# Designing a minibinder against a bacterial FG-GAP repeat protein

Target sequence: MANRDKGQNFIYLNNGNLEFAKKVPFGSGNDETRSIAIADMNKDGIKDIVTANIREANVIYFGDEKLTFIEKKIFDNSASSSYSLAVGDLNGDGTFDIAVGNSGEANKVFLNQQEGKSWKEIQLGKYELYTYDIIISDINGDNRLDIIESNSDDMNYYYFNMEKTKK

Starting binder sequence: GLYEDEYFIQVAADDIRIYEEDDLIIVEFFDRDDRSFYRLRFDKDTGLRDYEVIDRDGNLYRYR

Modelled complex:
């Protein structure tokens, strides 16, 4: 669960019994995290935690067999006020990419390079909007993932993925 | 309006509706007065086929 104010983040694990949850800490203990996503970002078969933070770096915490979440990667060191994020394979290369919704700064996509080892930043639009939600989904059924931005006091922005040859 | 770069076609709108017309997927965009101003027409297999724009004067344009 994301934490609006600075504090210790936790993830709750279901052990296959709906009456029991294991509470596991992650992060620095003083993060201002607004959104998280759970996905296998480095293709090791174990779910990872992707975080969007306010005026701090955005960080992936990698799962291990003991689910300690100690290993991490900063994928966005801009220190933007990041209110939302989504994950999905935006370029069809079999790895998960990240979209980040920012407040007062341009939104971004981070394309996964080398199975989570490096990230290519792409700016979405040129507007400094207050984006409170960002979604990755196949809006039009063409089997390419698209992006929806929900903005405060402005229109929604819809980004339809184009299959283009890049040179 | 409609904006395109090397990765995405971008449209700003207050609402959308998605439906099929013939064998195409139509994404129709609406302003806050429920006026339709763009329709994107997608082929399920090949992607965007064309789009239609209705300007403020009511003129209809189709682009390939």
């Amino acid at each position: 669960m994301a934490n609006r104010d600075k504090g210790q983040n936790f993830i709750y694990l279901n052990n296959g019994n709906l009456e029991f949850a294991k509470k596991v800490p992650f992060g620095s203990g003083n993060d201002e995290t607004r959104s998280i996503a759970i996905a296998d970002m480095n293709k090791d078969g174990i779910k990872d935690i992707v975080t969007a933070n306010i005026r701090e770096a955005n960080v992936i915490y990698f799962g291990d067999e003991k689910l300690t979440f100690i290993e991490k990667k900063i994928f966005d060191n801009s220190a933007s006020s990041s209110y939302s994020l989504a994950v999905g394979d935006l370029n069809g290369d079999g790895t998960f990419d990240i979209a980040v919704g920012n407040s007062g700064e341009a939104n971004k996509v981070f394309l996964n390079q080398q199975e989570g080892k490096s990230w290519k930043e792409i700016q979405l639009g040129k507007y400094e909007l207050y984006t409170y939600d960002i979604i990755i989904s196949d809006i039009n059924g063409d089997n390419r993932l698209d992006i929806i931005e929900s903005n405060s006091d402005d229109m929604n922005y819809y980004y339809f993925n184009m299959e283009k040859t890049k040179k | 309006g409609l904006y395109e770069d090397e990765y995405f076609i971008q449209v700003a709108a207050d609402d959308i509706r998605i439906y099929e017309e013939d064998d195409l997927i139509i994404v129709e965009f609406f302003d806050r007065d429920d006026r339709s101003f763009y329709r994107l027409r997608f082929d399920k297999d090949t992607g965007l086929r064309d789009y239609e724009v209705i300007d403020r004067d009511g003129n209809l344009y189709r682009y390939r």

Every structure and binding outcome here comes from computation, not from experiment.

## A12P and D14E

Problem: Do A12P and D14E reduce the binder's predicted affinity for the target?

Solution: No, they raise it greatly, and this design becomes the baseline. Binder Pro12, in the first strand, still packs against target Met155 and Tyr157, and Glu14, in the following loop, against Met155. The pose shifts: binder Tyr3 reaches target Gly125 and Lys126, and Glu6 forms a salt bridge with target Lys120, replacing Tyr7's hydrogen bond. Proline may stiffen the strand's end, but neither substitution is tested alone.

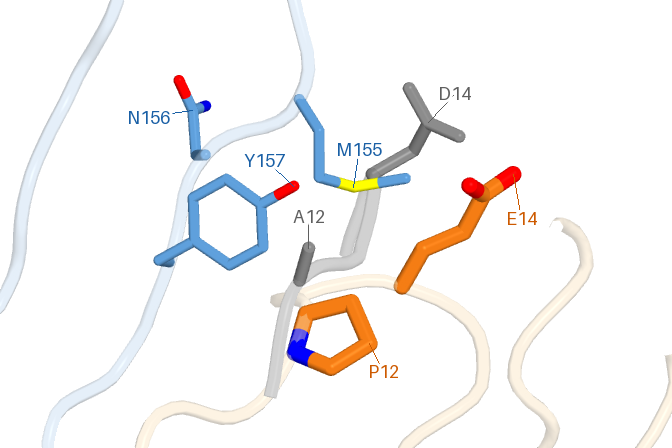
A12P and D14E beside target Met155, Asn156 and Tyr157, with old side chains gray, new ones orange and target residues blue. The close-ups each come from a single predicted structure, whose polar contacts are dashed; only those that persist from model to model count as bonds in the text.

## F8Y and I25L

Problem: Does predicted binding survive F8Y and I25L intact?

Solution: No, it weakens. Binder Phe8, in the first strand, nestles among target Leu90, Leu124, Ile147, Tyr159 and Asn161; tyrosine loses Leu90. In the third strand, binder Leu25 keeps isoleucine's contacts with target Asn140 and Asp142 and adds Gly141. The likelier culprit is a hydroxyl entering a largely hydrophobic pocket.

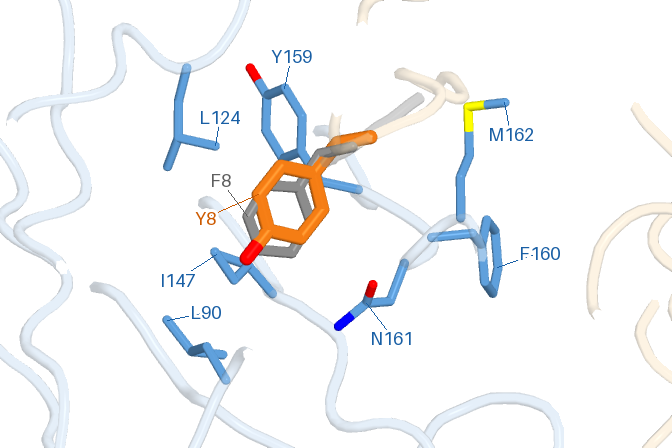
F8Y among target Leu90, Leu124, Ile147 and Tyr159.

## Q10E and I16V

Problem: Do Q10E and I16V make the modelled association less stable?

Solution: No, stability is about the same, and the baseline stays. Like glutamine, binder Glu10 lies against target Tyr127, Tyr157 and Tyr159 and hydrogen-bonds to Tyr159; it adds a bond to the Lys126 backbone. Binder Val16, in a loop, keeps target Tyr158 but loses Phe160. These changes may cancel, or each may matter little.

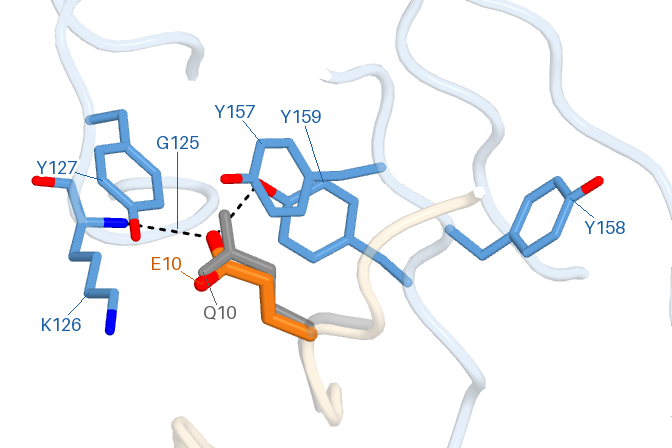
Q10E beside target Lys126, Tyr127, Tyr157 and Tyr159.

## E6N and F8L

Problem: If the binder carried E6N and F8L, would its predicted binding get stronger?

Solution: No, it would weaken sharply, and the complex cannot be modelled reliably. Asn6 lacks the charge behind the binder's salt bridge to target Lys120, while Leu8 offers the pocket around target Ile147 less surface than phenylalanine. Either could contribute.

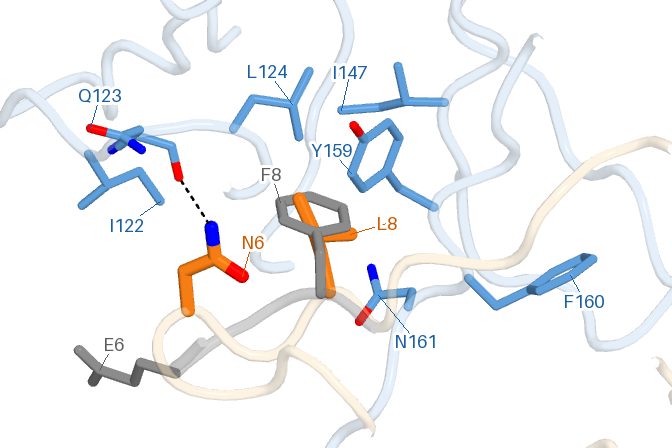
F8L and E6N near target Ile122, Leu124, Ile147 and Tyr159.

## I18S and I25Y

Problem: Is the design with I18S and I25Y a stronger or weaker predicted binder than the baseline?

Solution: Neither, it is about on par and is not kept. In the second strand, binder Ile18 rests on target Asn140 and Phe160, whereas serine only grazes Asn140. Binder Tyr25 trades target Asn140 for Gly141 and keeps Asp142. This edge of the interface appears tolerant.

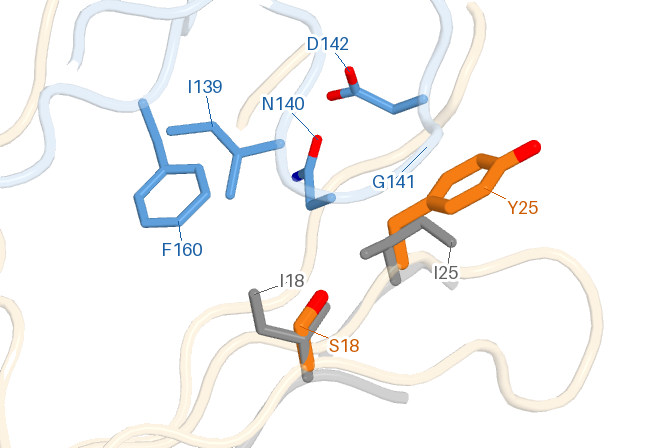
I25Y and I18S near target Asn140, Gly141, Asp142 and Phe160.

## Q10V, P12L and V27A

Problem: Do Q10V, P12L and V27A reduce predicted affinity?

Solution: Yes, they reduce it. Among the target's tyrosines, binder Val10 reaches only Tyr159, without the hydrogen bond. Binder Leu12 loses target Met155, and Ala27, in the third strand, no longer reaches target Phe160. Each substitution gives up packing, so the cost may be shared.

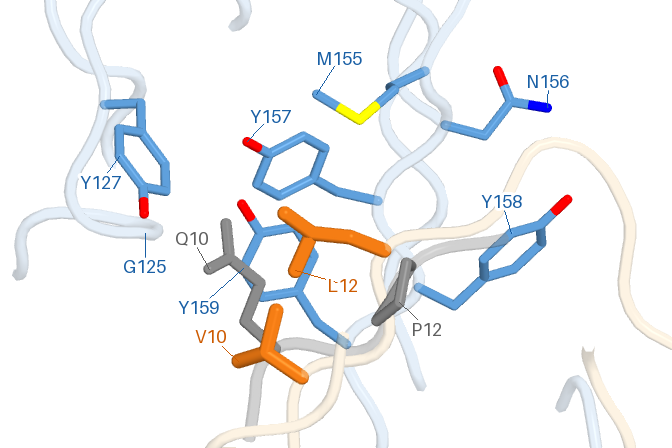
Q10V and P12L near target Tyr127, Met155, Tyr157 and Tyr159.

## A13I and L48E

Problem: Does modelled binding come through A13I and L48E intact?

Solution: No, it weakens. Binder Ile13, just past the first strand, keeps alanine's backbone hydrogen bond to target Asn156 and its packing from Asn156 to Tyr158, so the bulk buys no new partner. Binder Glu48 loses leucine's loop contact with target Met162, plausibly because a carboxylate suits that greasy side chain poorly.

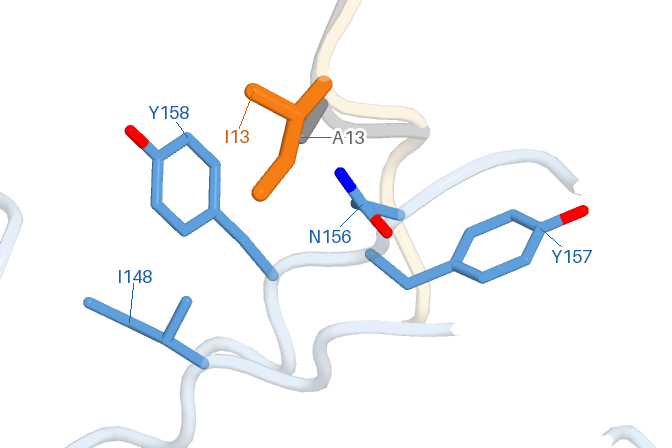
A13I beside target Ile148, Asn156, Tyr157 and Tyr158.

## Q10M and L48Y

Problem: Do Q10M and L48Y make the predicted complex less stable?

Solution: No, it becomes more stable, and this design is the new baseline. Binder Met10 gives up the hydrogen bond to target Tyr159 but packs against Gly125 and Lys126 as well as the tyrosines. Binder Tyr48 keeps contact with target Met162, and Thr46 gains a backbone bond to target Thr165. Methionine's flexible, nonpolar chain probably suits the aromatic cluster, though Tyr48 may share the credit.

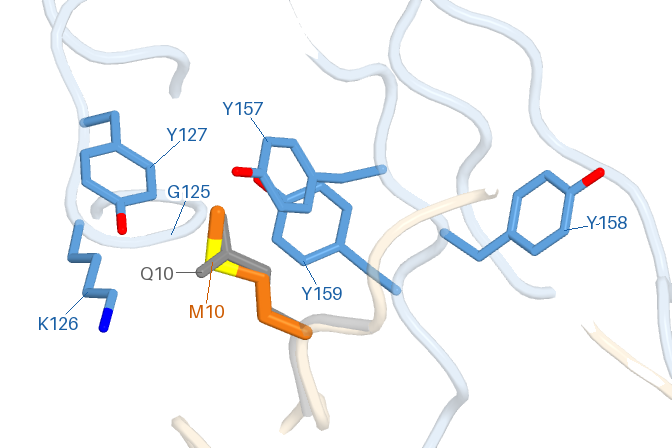
Q10M among target Gly125, Lys126, Tyr127, Tyr157 and Tyr159.

## I9Y and K44R

Problem: With I9Y and K44R, would the binder be expected to bind more strongly?

Solution: No, it would bind more weakly. Binder Tyr9 retains isoleucine's backbone bond to target Phe160 and its packing on Met162. In a loop, binder Arg44 makes a backbone hydrogen bond with target Asn143, which lysine only brushes. These contacts do not explain the decline.

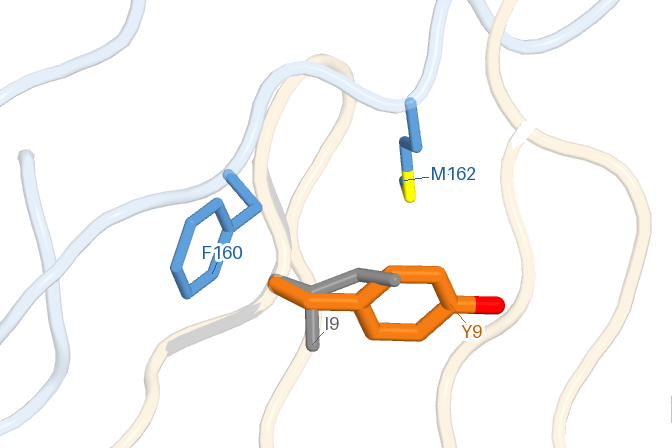
I9Y beside target Phe160 and Met162.

## L40E and Y48W

Problem: Is the design with L40E and Y48W predicted to bind more strongly or more weakly than the baseline?

Solution: Far more weakly, with no dependable model of the complex. Binder Leu40, in the fourth strand, only skims target Phe160, but a charge there might disturb that hydrophobic surface or the binder's fold. Tryptophan may also be too bulky for binder Tyr48's place against target Met162.

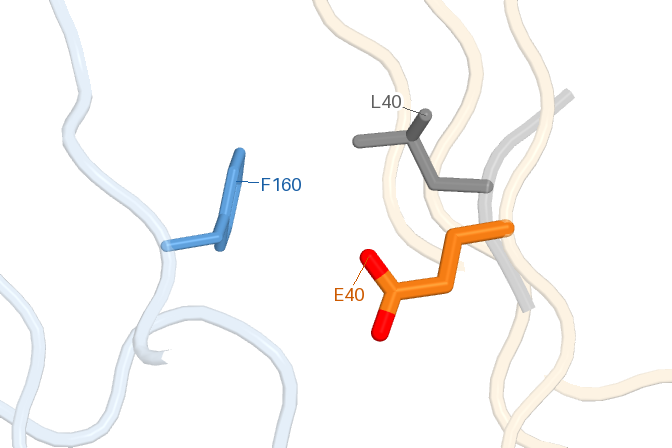
L40E near target Phe160, with the variant laid onto the baseline's pose.

## F8M, A13L and I18V

Problem: Do F8M, A13L and I18V lower the computed affinity?

Solution: Yes, greatly. Binder Met8 loses target Leu90 and Leu124, Leu13 loses target Tyr157, and Val18 slips from target Asn140. Since serine at binder position 18 was tolerated alongside I25Y, suspicion falls on the underfilled pocket at position 8 and the added bulk at 13.

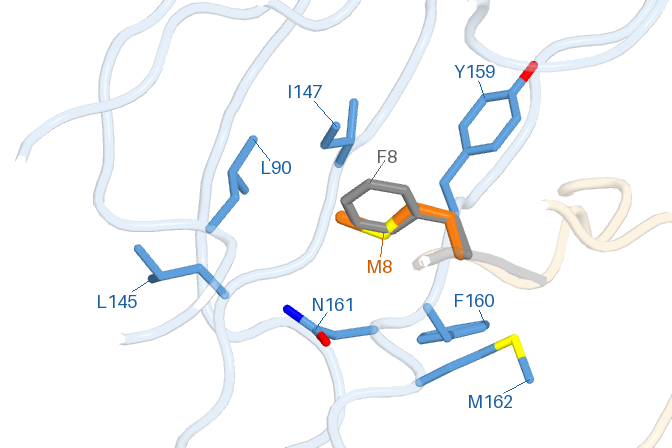
F8M near target Leu90, Ile147, Tyr159 and Asn161.

## A13F and R49W

Problem: Does predicted binding hold up under A13F and R49W?

Solution: No, it weakens greatly. Binder Phe13 gains target Ile148 but loses Tyr157. In the fifth strand, binder Trp49 settles on target Met162, whereas arginine only grazes Lys164. Binder Ile25 also loses target Gly141 and Asp142. The large rings may unsettle the fit despite their new contacts.

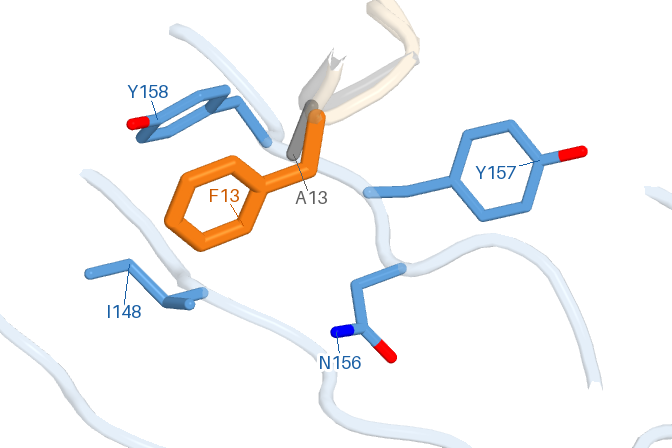
A13F beside target Ile148, Asn156, Tyr157 and Tyr158.

## P12Y, A13M and D33I

Problem: Do P12Y, A13M and D33I destabilize the modelled association?

Solution: Yes, it becomes far less stable. Binder Tyr12 keeps target Met155 and Tyr157, Met13 adds target Ile148, and Ile33, in a loop, loses aspartate's faint contact with target Tyr127. The contacts explain little. Losing proline's rigidity could matter, and every design that enlarges binder Ala13 fares worse, although always with other substitutions present.

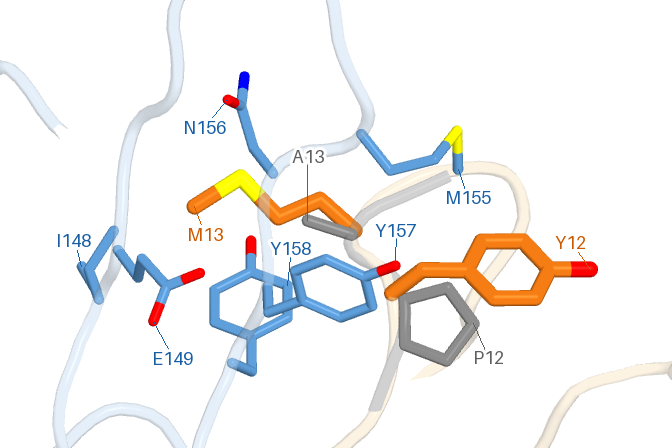
A13M and P12Y near target Ile148, Met155, Asn156 and Tyr157.

## Y7G, I16H and I18E

Problem: If the binder carried Y7G, I16H and I18E, would predicted binding strengthen?

Solution: No, it would weaken instead. Binder Gly7, just before the first strand, keeps the backbone bond to target Met162 but forfeits tyrosine's packing on Leu111 and Ile122 and its hydrogen bond to Lys120. Binder His16 loses target Phe160, and Glu18 loses target Asn140. Removing the ring is plausibly the largest cost.

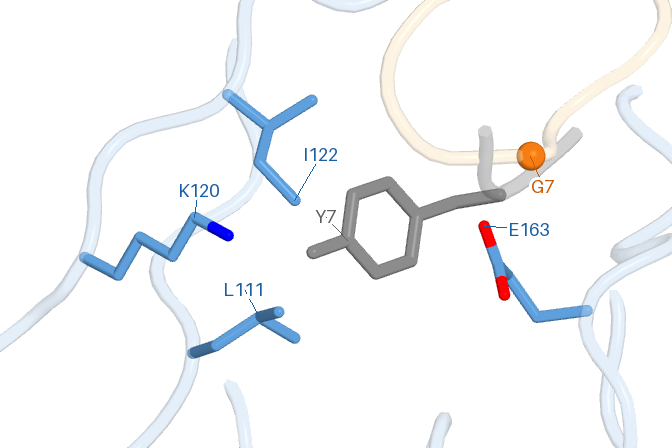
Y7G near target Leu111, Lys120 and Ile122.

## E4M, D33E and T46L

Problem: Is the design with E4M, D33E and T46L a stronger or weaker predicted binder than the baseline?

Solution: Stronger, and it becomes the baseline. All three sit in binder loops. Met4 offers target Met162 a nonpolar partner in place of glutamate. Glu33, longer than aspartate, forms a salt bridge with target Lys126 and a hydrogen bond with Tyr127. Leu46 keeps threonine's contacts and adds packing on target Thr165. Any of them could help.

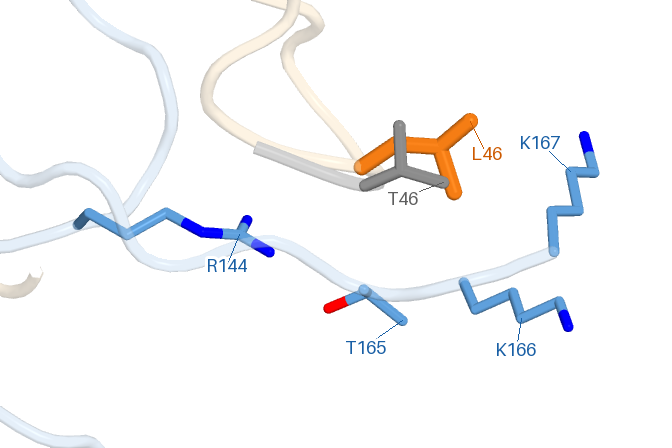
T46L beside target Arg144, Thr165 and Lys167.

## E6D and I9V

Problem: Do E6D and I9V reduce the expected affinity?

Solution: No, they leave it about as it is, and the baseline stays. Binder Asp6, like glutamate, scarcely meets target Met162. Binder Val9 preserves the backbone bond to target Phe160 and the packing on Met162, and also packs against Phe160. Valine is branched like isoleucine and presumably suits the strand equally well.

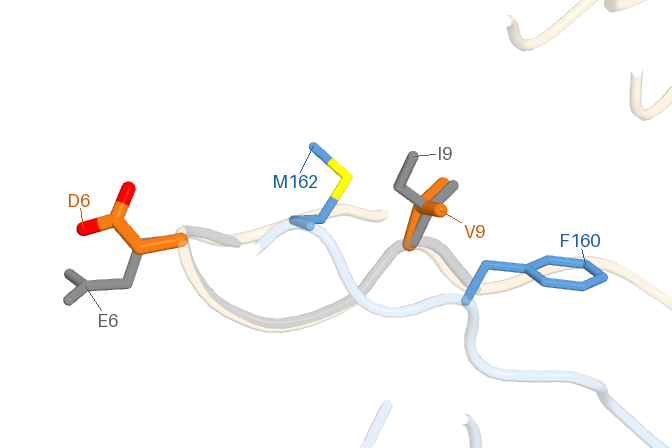
I9V and E6D near target Phe160 and Met162.

## E6D, I9V and F37L

Problem: Does predicted binding survive E6D, I9V and F37L intact?

Solution: No, it weakens greatly. E6D and I9V together are neutral, which points to F37L. Neither residue at binder position 37, in the fourth strand, steadily touches the target. Yet binder Tyr7, Phe8 and Met10 lose target Leu111, Leu90 and Gly125, respectively. Phe37 may therefore support the fold that presents them.

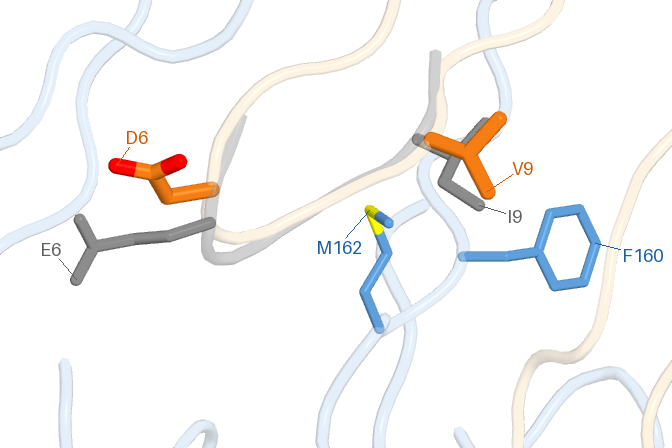
I9V and E6D beside target Phe160 and Met162.

## I9V, R32Y and R35D

Problem: Do I9V, R32Y and R35D make the computed association less stable?

Solution: No, stability is about the same, and the baseline stays. Binder Val9 again adds packing on target Phe160. Binder positions 32, in a loop, and 35, in the fourth strand, make no lasting target contact before or after, which may explain why even a charge reversal is tolerated.

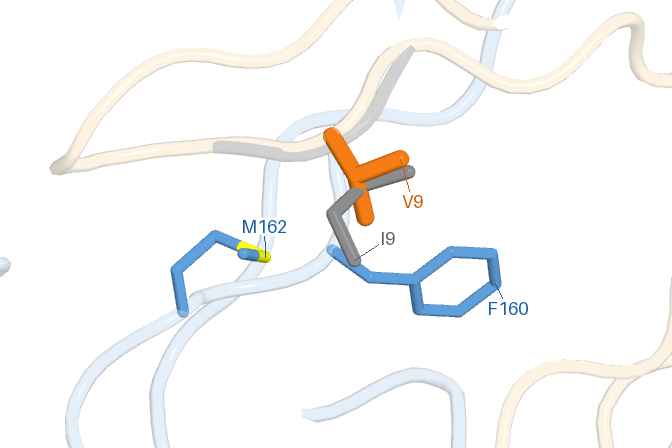
I9V beside target Phe160 and Met162.

## E6D, I9V and I16A

Problem: With E6D, I9V and I16A, would predicted binding get stronger?

Solution: Yes, it would, and all three are kept. Since E6D and I9V together are neutral, I16A appears responsible in this setting. Binder Ala16 gives up packing on target Tyr158 and Phe160, while nearby Glu14 gains hydrogen bonds to the backbone and side chain of target Asn156. Alanine may let the loop settle better, though those bonds also appear in the weaker design containing I16H and cannot guarantee a gain.

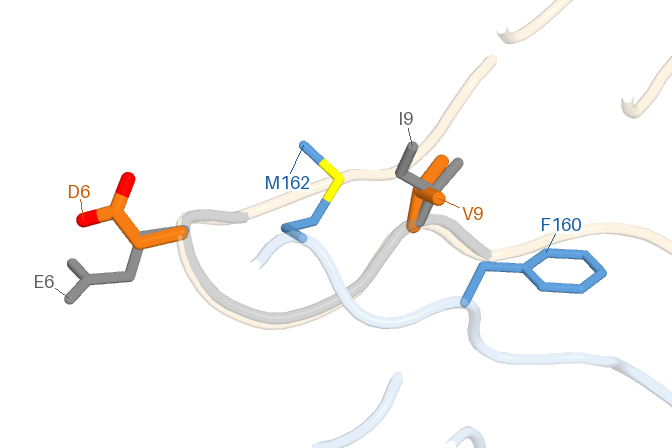
I9V and E6D next to target Phe160 and Met162.

## The resulting design

The best design carries E4M, E6D, I9V, Q10M, A12P, D14E, I16A, D33E, T46L and L48Y. It is predicted to bind far better than the starting binder, with a confidently modelled interface.

Final binder sequence: GLYMDDYFVMVPAEDARIYEEDDLIIVEFFDREDRSFYRLRFDKDLGYRDYEVIDRDGNLYRYR

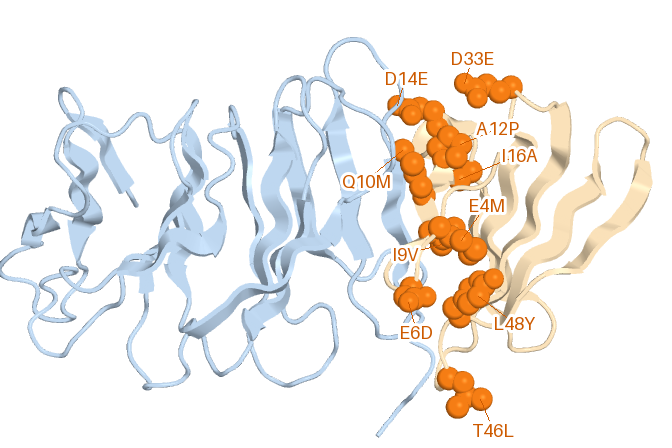
The whole final complex, with the target pale blue, the binder pale orange and side chains that differ from the start as orange spheres.

## What this target wants from a binder

The predictions favor a binder strand paired along the target's, with backbone hydrogen bonds from binder positions 7, 9, 11 and 13 to target Met162, Phe160, Tyr158 and Asn156, respectively.

Along that stretch, they favor tyrosine at binder position 7, against target Leu111, Lys120 and Ile122, and phenylalanine at 8, filling the pocket around target Leu90, Leu124 and Ile147. Position 9 suits valine or isoleucine, and 10 suits methionine among the target's tyrosines. Beyond these, the preferred residues are proline at 12, glutamate at 14 and alanine at 13 and 16. Around target Met162, the better designs place methionine at binder position 4 and tyrosine at 48. Glu33 and Leu46 accompany a gain, but their contacts do not stand out in the final model.

The predictions argue against replacing binder Phe8, enlarging Ala13, removing Tyr7's ring, introducing negative charge at 40 or 48, or shrinking Phe37, which seems to act through the fold. Because the substitutions come in groups, most of these preferences remain inferences.